# Side-chain swaps in a minibinder against a DUF3263 protein

The target is a DUF3263 domain-containing protein from Actinomycetota.

Target sequence: MTPPLTPREQALRRLPQPYSLALRLRDAGVDDDQMCTYLDIDTHALPPLLELADAKLTAALRTTHPVTEPEAQP

Starting minibinder: SIRLDIIRKGARKLLRKALAAGDDYELVEREFEEFRIEHGGLLTEDHLSFIYNSAVWFFKDGEPDDVEIMTELIINIIAQ

Co-folded model of the target and the binder:
């Protein structure tokens, strides 16, 4: 029996690949140089890409919370 | 602040121009140079590098829906 998807995993599956891949690589502990190789980006692009990816994940977590409803329901 | 609001408008314009540039990388360079001239005296080189590379990312793979997100990220970094 597999556990249900976490809210983070549900949100990651909704993100476009460059952003979800960047976050998954960071979660796996891949260093910056290898991350840039997998993402096919210059090393200077990694900081803005990761910042944007984090913001997209945060926004996606708010829209996938129907698995749990932390806010009040009517 | 008024100063951050002016920078916010400049960053938003830069990102929108980068999205609209098609394959015209020189347009992105000109728009960044205008941003740097207008605001760069108040920004560190690390701030300017982050902003430049954000525009290059938007030129390459940006989406219109991401403009406001990235603009606020830029402002948050500058405000630290």
């Amino acid at each position: 029996m597999t556990p249900p998807l976490t809210p983070r995993e549900q949100a990651l599956r909704r993100l476009p690949q460059p952003y979800s891949l960047a976050l998954r690589l960071r979660d796996a502990g891949v260093d910056d140089d290898q991350m840039c190789t997998y993402l096919d980006i210059d090393t200077h692009a990694l900081p803005p890409l990761l910042e944007l990816a984090d913001a997209k994940l945060t926004a996606a977590l708010r829209t996938t919370h129907p698995v749990t409803e932390p806010e009040a329901q009517p | 602040s008024i100063r951050l609001d002016i920078i916010r408008k400049g960053a938003r314009k830069l990102l929108r121009k980068a999205l609209a540039a098609g394959d015209d990388y020189e347009l992105v360079e000109r728009e960044f140079e205008e941003f740097r001239i207008e605001h760069g005296g108040l920004l560190t080189e690390d701030h300017l590098s982050f902003i430049y590379n954000s525009a290059v990312w938007f030129f390459k793979d940006g989406e219109p829906d991401d403009v406001e997100i990235m603009t606020e990220l830029i402002i948050n970094i500058i405000a630290q």

Every structure and outcome here is a model's prediction, and none is an experimental measurement.

## 1. D61F

Looked at D61F on the starting design today, and the predicted call is reduced binding. Binder Asp61, on helix 3, only grazes target Tyr19. Phenylalanine replaces its charge with a bulky ring, and the resulting complex cannot be modelled reliably. The ring may be hard to accommodate among its present neighbours. The starting design remains the current lead.

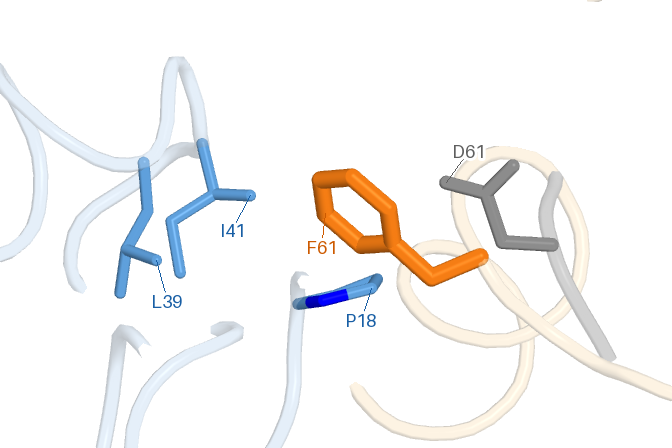
D61F near target Pro18, Leu39 and Ile41, with the old side chain in gray, the new one in orange and target residues in blue. These views use one predicted model apiece and draw its polar contacts as dashes; the text goes by what most predictions agree on, which may be fewer bonds.

## 2. F58M

Here is the call for F58M: predicted binding is down. Binder Phe58, on helix 3, lies just within reach of target Leu52, and the methionine design has no dependable placement. So faint a contact hardly explains the loss, though a flexible chain may support the local packing less well.

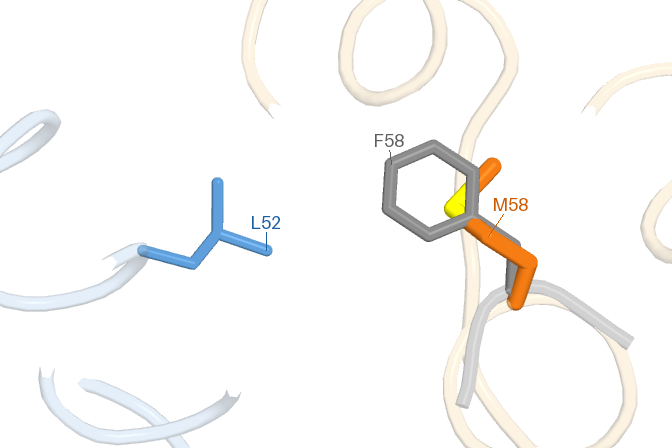
F58M beside target Leu52.

## 3. F58R

So, F58R versus the current lead: the variant is predicted to bind far more weakly. Arginine puts a positive charge where the binder's ring brushes target Leu52, and no convincing complex emerges. The drop exceeds that for methionine, suggesting that these nonpolar surroundings tolerate charge poorly.

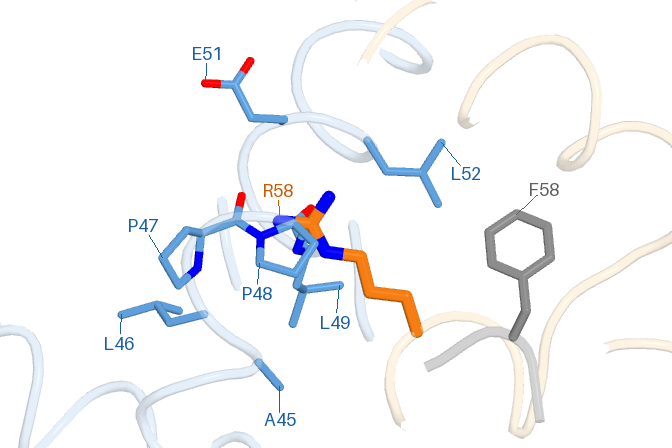
F58R overlaid on the current lead's pose, with target Ala45 through Leu49, Glu51 and Leu52.

## 4. M70Y

As a result of M70Y, computed affinity decreases sharply. Binder Met70, on helix 4, rests against target Pro48 and Leu52, while the tyrosine design cannot be placed with confidence. Methionine can bend to fit between nonpolar side chains, and a rigid ring with a polar tip probably fits this space badly.

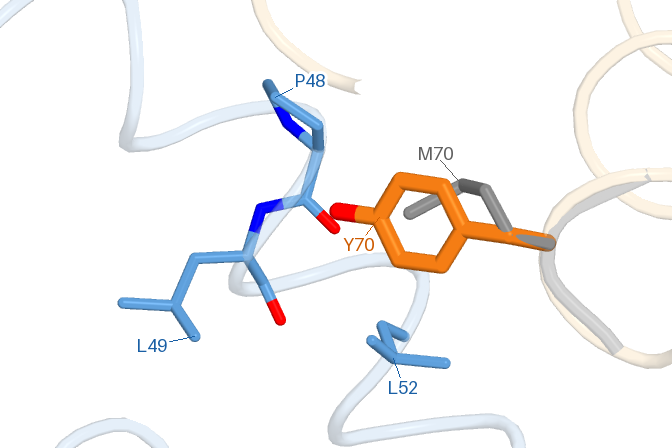
M70Y overlaid on the current lead's pose, near target Pro48, Leu49 and Leu52.

## 5. F58D+D66S

Looked at F58D+D66S, which is predicted to reduce binding greatly. In the current lead, Phe58 skims target Leu52, and Asp66 on helix 4 touches that leucine and forms a salt bridge with target Lys56. The variant's binding geometry is uncertain. One swap brings an acid near a nonpolar surface and the other removes the lysine's charged partner, so either or both could be responsible.

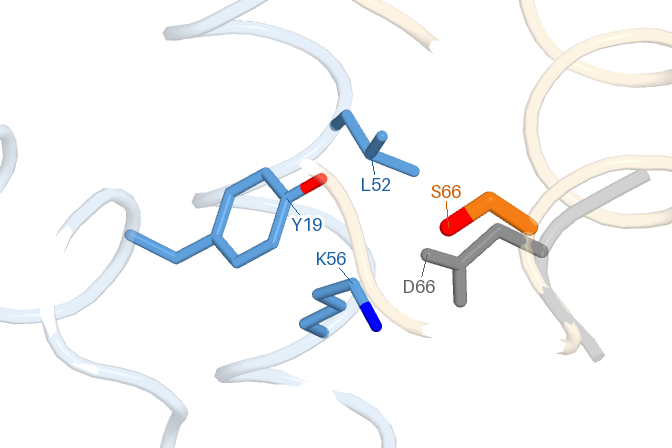
D66S overlaid on the current lead's pose, with target Tyr19, Leu52 and Lys56.

## 6. W57V

The call for W57V is that modelled binding is up by a wide margin. Binder Trp57, on helix 3, lies against target Pro18, Tyr19 and Leu49 and hydrogen-bonds to Tyr19. The much smaller valine keeps only the Leu49 contact.

The rest of the interface shifts too. Binder Asn53 gains target Ala45, and binder Asp61 now meets target Pro18 and makes a backbone hydrogen bond to target Tyr19. Binder Leu73 loses target Leu52 and Ala55. A plausible reading is that tryptophan, for all its contacts, props helix 3 away from a better fit. This design becomes the current lead.

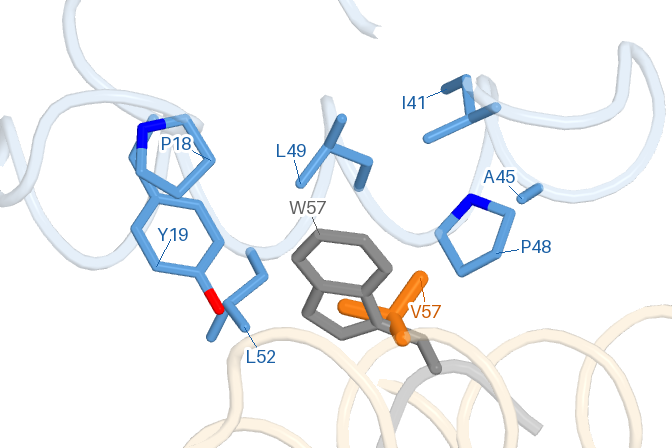
W57V among target Pro18, Tyr19, Ile41, Ala45, Pro48, Leu49 and Leu52.

## 7. N53E

So, N53E against the current lead: the variant is expected to bind much more weakly. Binder Asn53, on helix 3, sits against target His44 and Ala45, and glutamate leaves the complex poorly defined. The added negative charge is a likely cause, since target Asp42 is nearby and a carboxylate is costly to shield from water.

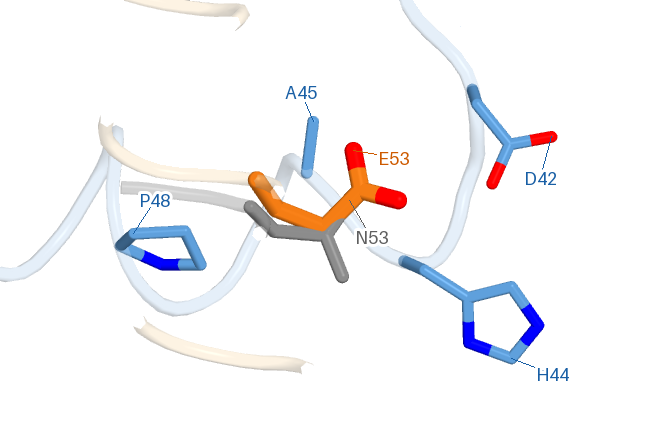
N53E near target Asp42, His44, Ala45 and Pro48.

## 8. F50M

With F50M, predicted affinity decreases steeply. Binder Phe50, on helix 3, covers target Pro47, Pro48 and Glu51, whereas the methionine design finds no reliable placement. Aromatic faces pair well with proline rings, and a thin nonpolar chain apparently cannot replace that surface in this design.

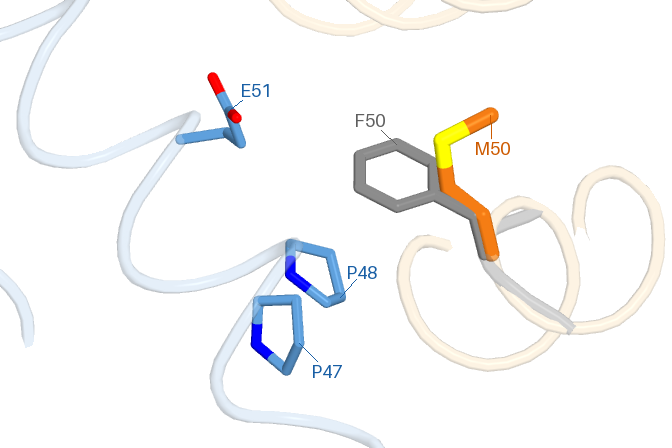
F50M overlaid on the current lead's pose, beside target Pro47, Pro48 and Glu51.

## 9. S54F

Looked at S54F today, and the prediction is a large reduction in binding. Binder Ser54, on helix 3, makes only glancing contact with target Pro48. The phenylalanine design yields no trustworthy complex. Light contact need not mean spare room, and the ring probably crowds the target helix.

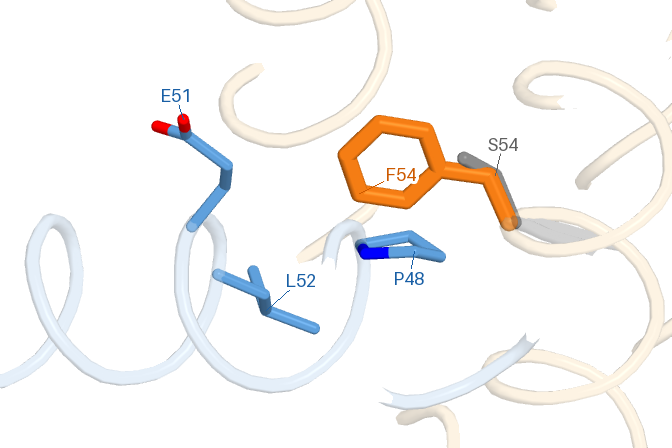
S54F overlaid on the current lead's pose, with target Pro48, Glu51 and Leu52.

## 10. M70A

Here is the call for M70A: computed binding is far down. Alanine is probably too short to reach target Pro48 and Leu52 as binder Met70 does, although its contacts cannot be assigned. Together with the tyrosine result, this suggests that the position needs both nonpolar bulk and a suitable shape.

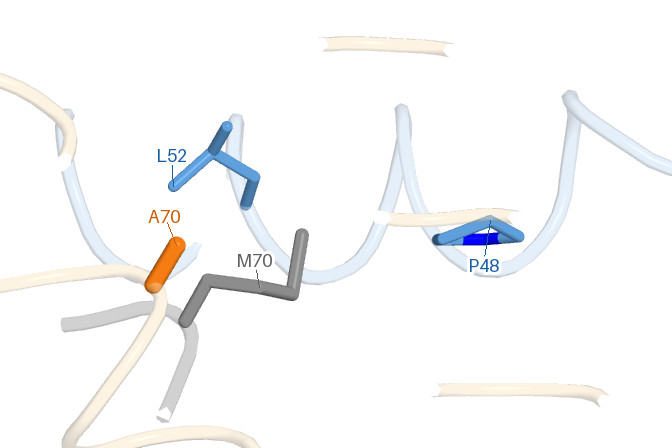
M70A beside target Pro48 and Leu52.

## 11. F50L+G62S

So, F50L+G62S versus the current lead: predicted binding is much weaker. Binder Phe50 spans target Pro47, Pro48 and Glu51, and Gly62, in a binder loop, just reaches target Tyr19. The variant has no clear bound arrangement. Leucine lacks the flat ring, and serine may restrict a turn that glycine allows, but their effects cannot be separated.

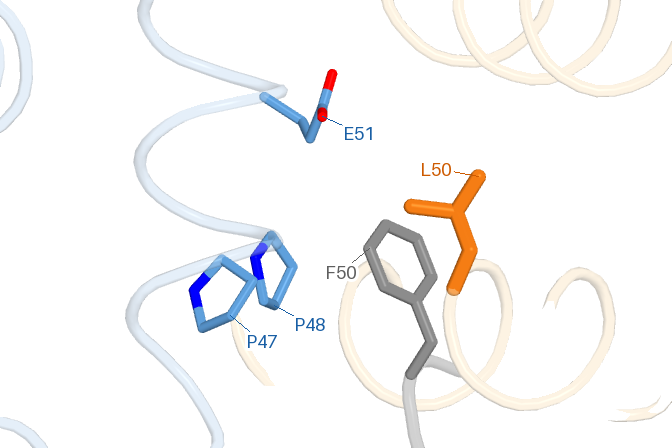
F50L near target Pro47, Pro48 and Glu51.

## 12. F50V

As a result of F50V, modelled affinity decreases heavily. No dependable complex is obtained, and valine is likely too short to cover target Pro47, Pro48 and Glu51 as the binder's ring does. As with methionine, being nonpolar does not seem to be enough.

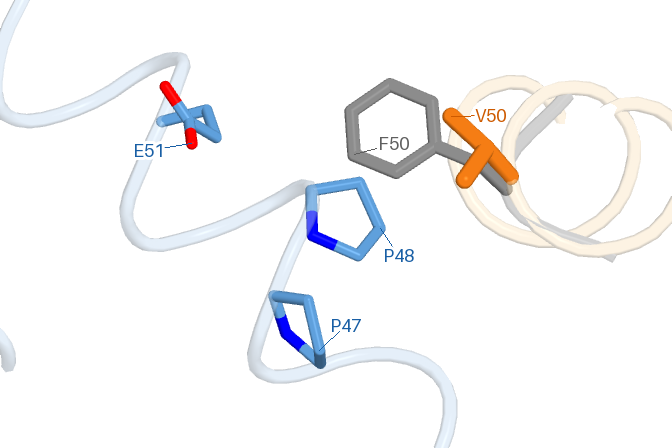
F50V overlaid on the current lead's pose, beside target Pro47, Pro48 and Glu51.

## 13. D66K

Looked at D66K, and the predicted call is severely reduced binding. Binder Asp66 rests on target Leu52 and Lys56 and forms a salt bridge with the latter. The variant's placement is unresolved, but reversing the charge would set lysine against lysine, plausibly turning attraction into repulsion.

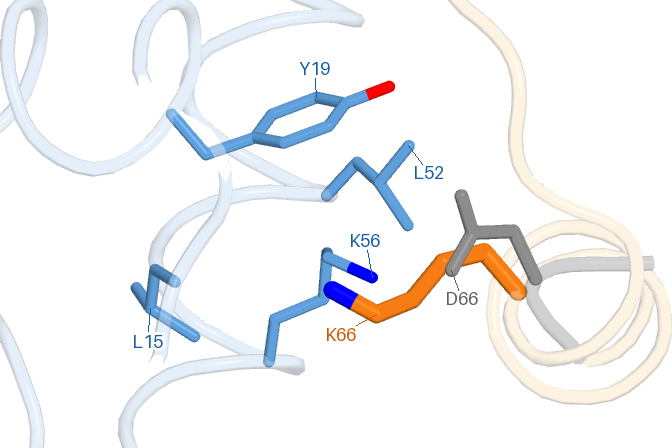
D66K overlaid on the current lead's pose, with target Leu15, Tyr19, Leu52 and Lys56.

## 14. E63Y

For E63Y, the call is that expected binding is down. Binder Glu63, in the loop between helices 3 and 4, also forms a salt bridge with target Lys56. Tyrosine gives this up and lies against target Pro16 and Tyr19. Binder Phe58 gains firmer contact with target Leu52, and binder Leu73 regains target Leu52 and Ala55. The added packing apparently does not repay the lost charge pair.

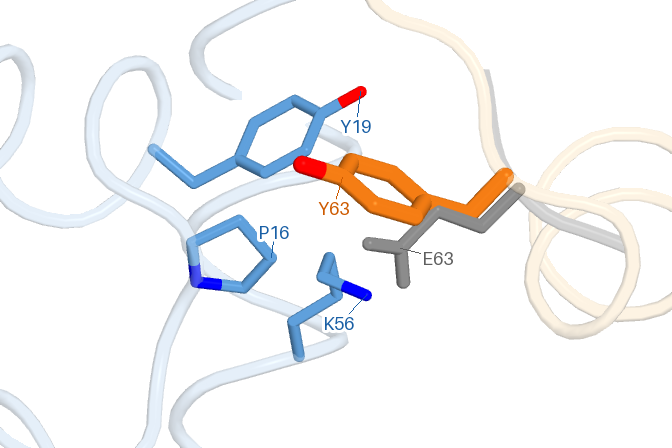
E63Y with target Pro16, Tyr19 and Lys56.

## 15. F50R

So, F50R against the current lead: the variant is computed to bind far more weakly. The swap removes the binder's ring from target Pro47, Pro48 and Glu51. Arginine could in principle pair with that glutamate, but no reliable structure supports this here. The current lead, still carrying only W57V, seems to depend heavily on the ring's packing.

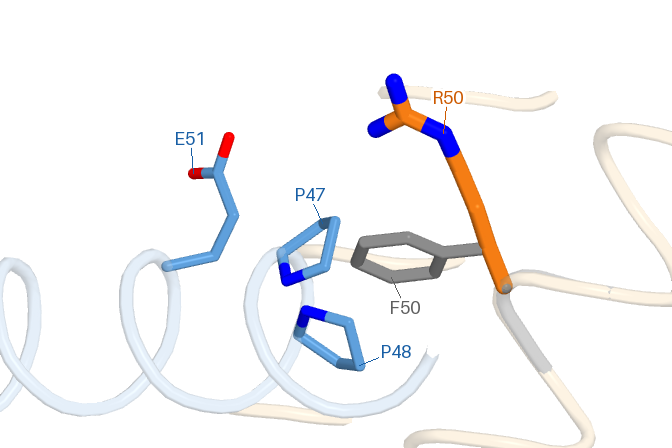
F50R overlaid on the current lead's pose, near target Pro47, Pro48 and Glu51.

## 16. D61F

As a result of D61F, now made alongside Val57, predicted affinity increases. Binder Phe61 keeps the aspartate's contact with target Pro18 and its backbone hydrogen bond to target Tyr19, and also reaches the nonpolar target Ile41. Binder Val57 picks up target Pro48, while binder Glu63 loses its salt bridge to target Lys56.

The same swap is unfavourable in design 1, and only W57V separates the two cases. Binder positions 57 and 61 are about a helical turn apart, so valine probably leaves room for the ring that tryptophan does not. This design becomes the current lead.

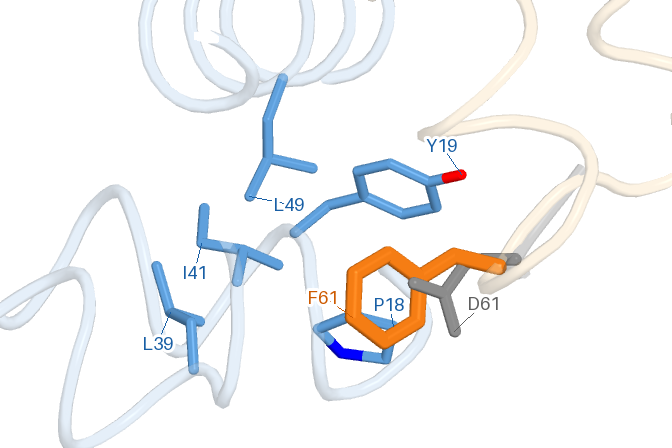
D61F among target Pro18, Tyr19, Leu39, Ile41 and Leu49.

## 17. N53Q+L73I

Looked at N53Q+L73I, which is predicted to do essentially nothing to binding. Binder Gln53 keeps target His44 and Ala45 but lacks the Pro48 contact that asparagine makes in the current lead. On helix 4, binder Ile73 touches target Glu51 just as leucine does. Both swaps look conservative, though opposing effects could cancel. The current lead stays as it is.

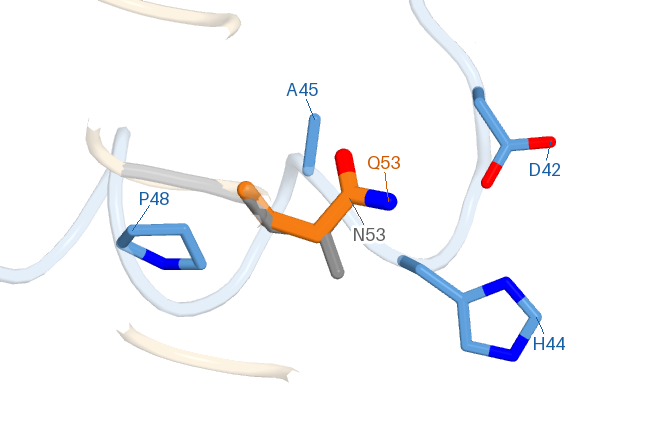
N53Q near target Asp42, His44, Ala45 and Pro48.

## 18. F58I+L73I

Here is the call for F58I+L73I: modelled binding is up. Binder Ile58, like phenylalanine before it, only grazes target Leu52. Binder Ile73 keeps target Glu51 and adds Leu52, and the salt bridge from binder Glu63 to target Lys56 returns. The two branched nonpolar side chains may let the helices settle better around Leu52. Neither swap is tested alone, so the credit belongs to the pair, and both enter the current lead.

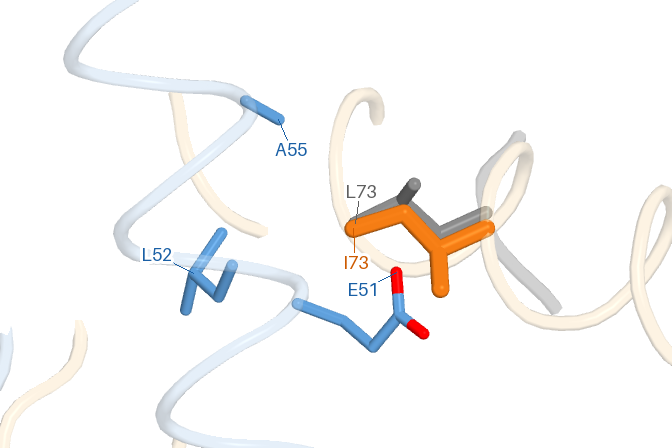
L73I beside target Glu51, Leu52 and Ala55.

## 19. R3S+F50R

So, R3S+F50R versus the current lead: they are predicted to bind about the same. Binder position 3, on helix 1, has no consistent target contact as either residue. Binder Arg50 keeps the contacts with target Pro47 and Pro48 and replaces the ring's packing against target Glu51 with a salt bridge.

This contrasts with design 15. The swaps adopted since then may steady the interface enough to accept arginine, although a contribution from R3S cannot be excluded. Neither swap is carried forward.

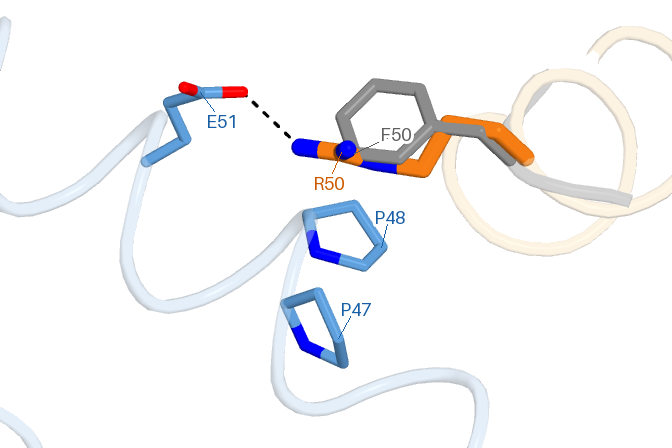
F50R with target Pro47, Pro48 and Glu51.

## What the predictions favor

The best overall is design 18, carrying W57V+F58I+D61F+L73I. It is predicted to bind far better than the start, and its interface is modelled with confidence.

Final sequence: SIRLDIIRKGARKLLRKALAAGDDYELVEREFEEFRIEHGGLLTEDHLSFIYNSAVVIFKFGEPDDVEIMTEIIINIIAQ

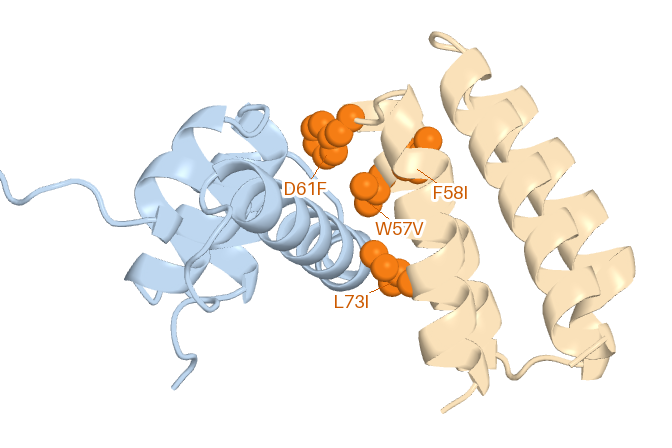
The whole final complex, with the target in pale blue, the binder in pale orange and side chains that differ from the start as orange spheres.

On binder helix 3, the predictions favor a compact valine at 57, against target Ala45, Pro48 and Leu49, together with phenylalanine at 61, against target Pro18, Tyr19, Ile41 and Leu49. Phenylalanine is the dependable choice at binder position 50, over target Pro47 and Pro48, and arginine matches it only alongside other swaps. Binder position 53 suits a neutral amide beside target His44 and Ala45. Binder Lys60 hydrogen-bonds to the backbone of target Asp40, but alternatives there are untested.

Around target Leu52, the predictions favor methionine at binder position 70 and isoleucines together at 58 and 73, with the unvaried Ile69 also in contact. Acids at binder positions 63 and 66 suit target Lys56.

In the binder, they argue against tryptophan at 57, a large ring at 54, glutamate at 53, charge or methionine at 58, tyrosine or alanine at 70, methionine or valine at 50, and the loss of either acid facing the target's lysine.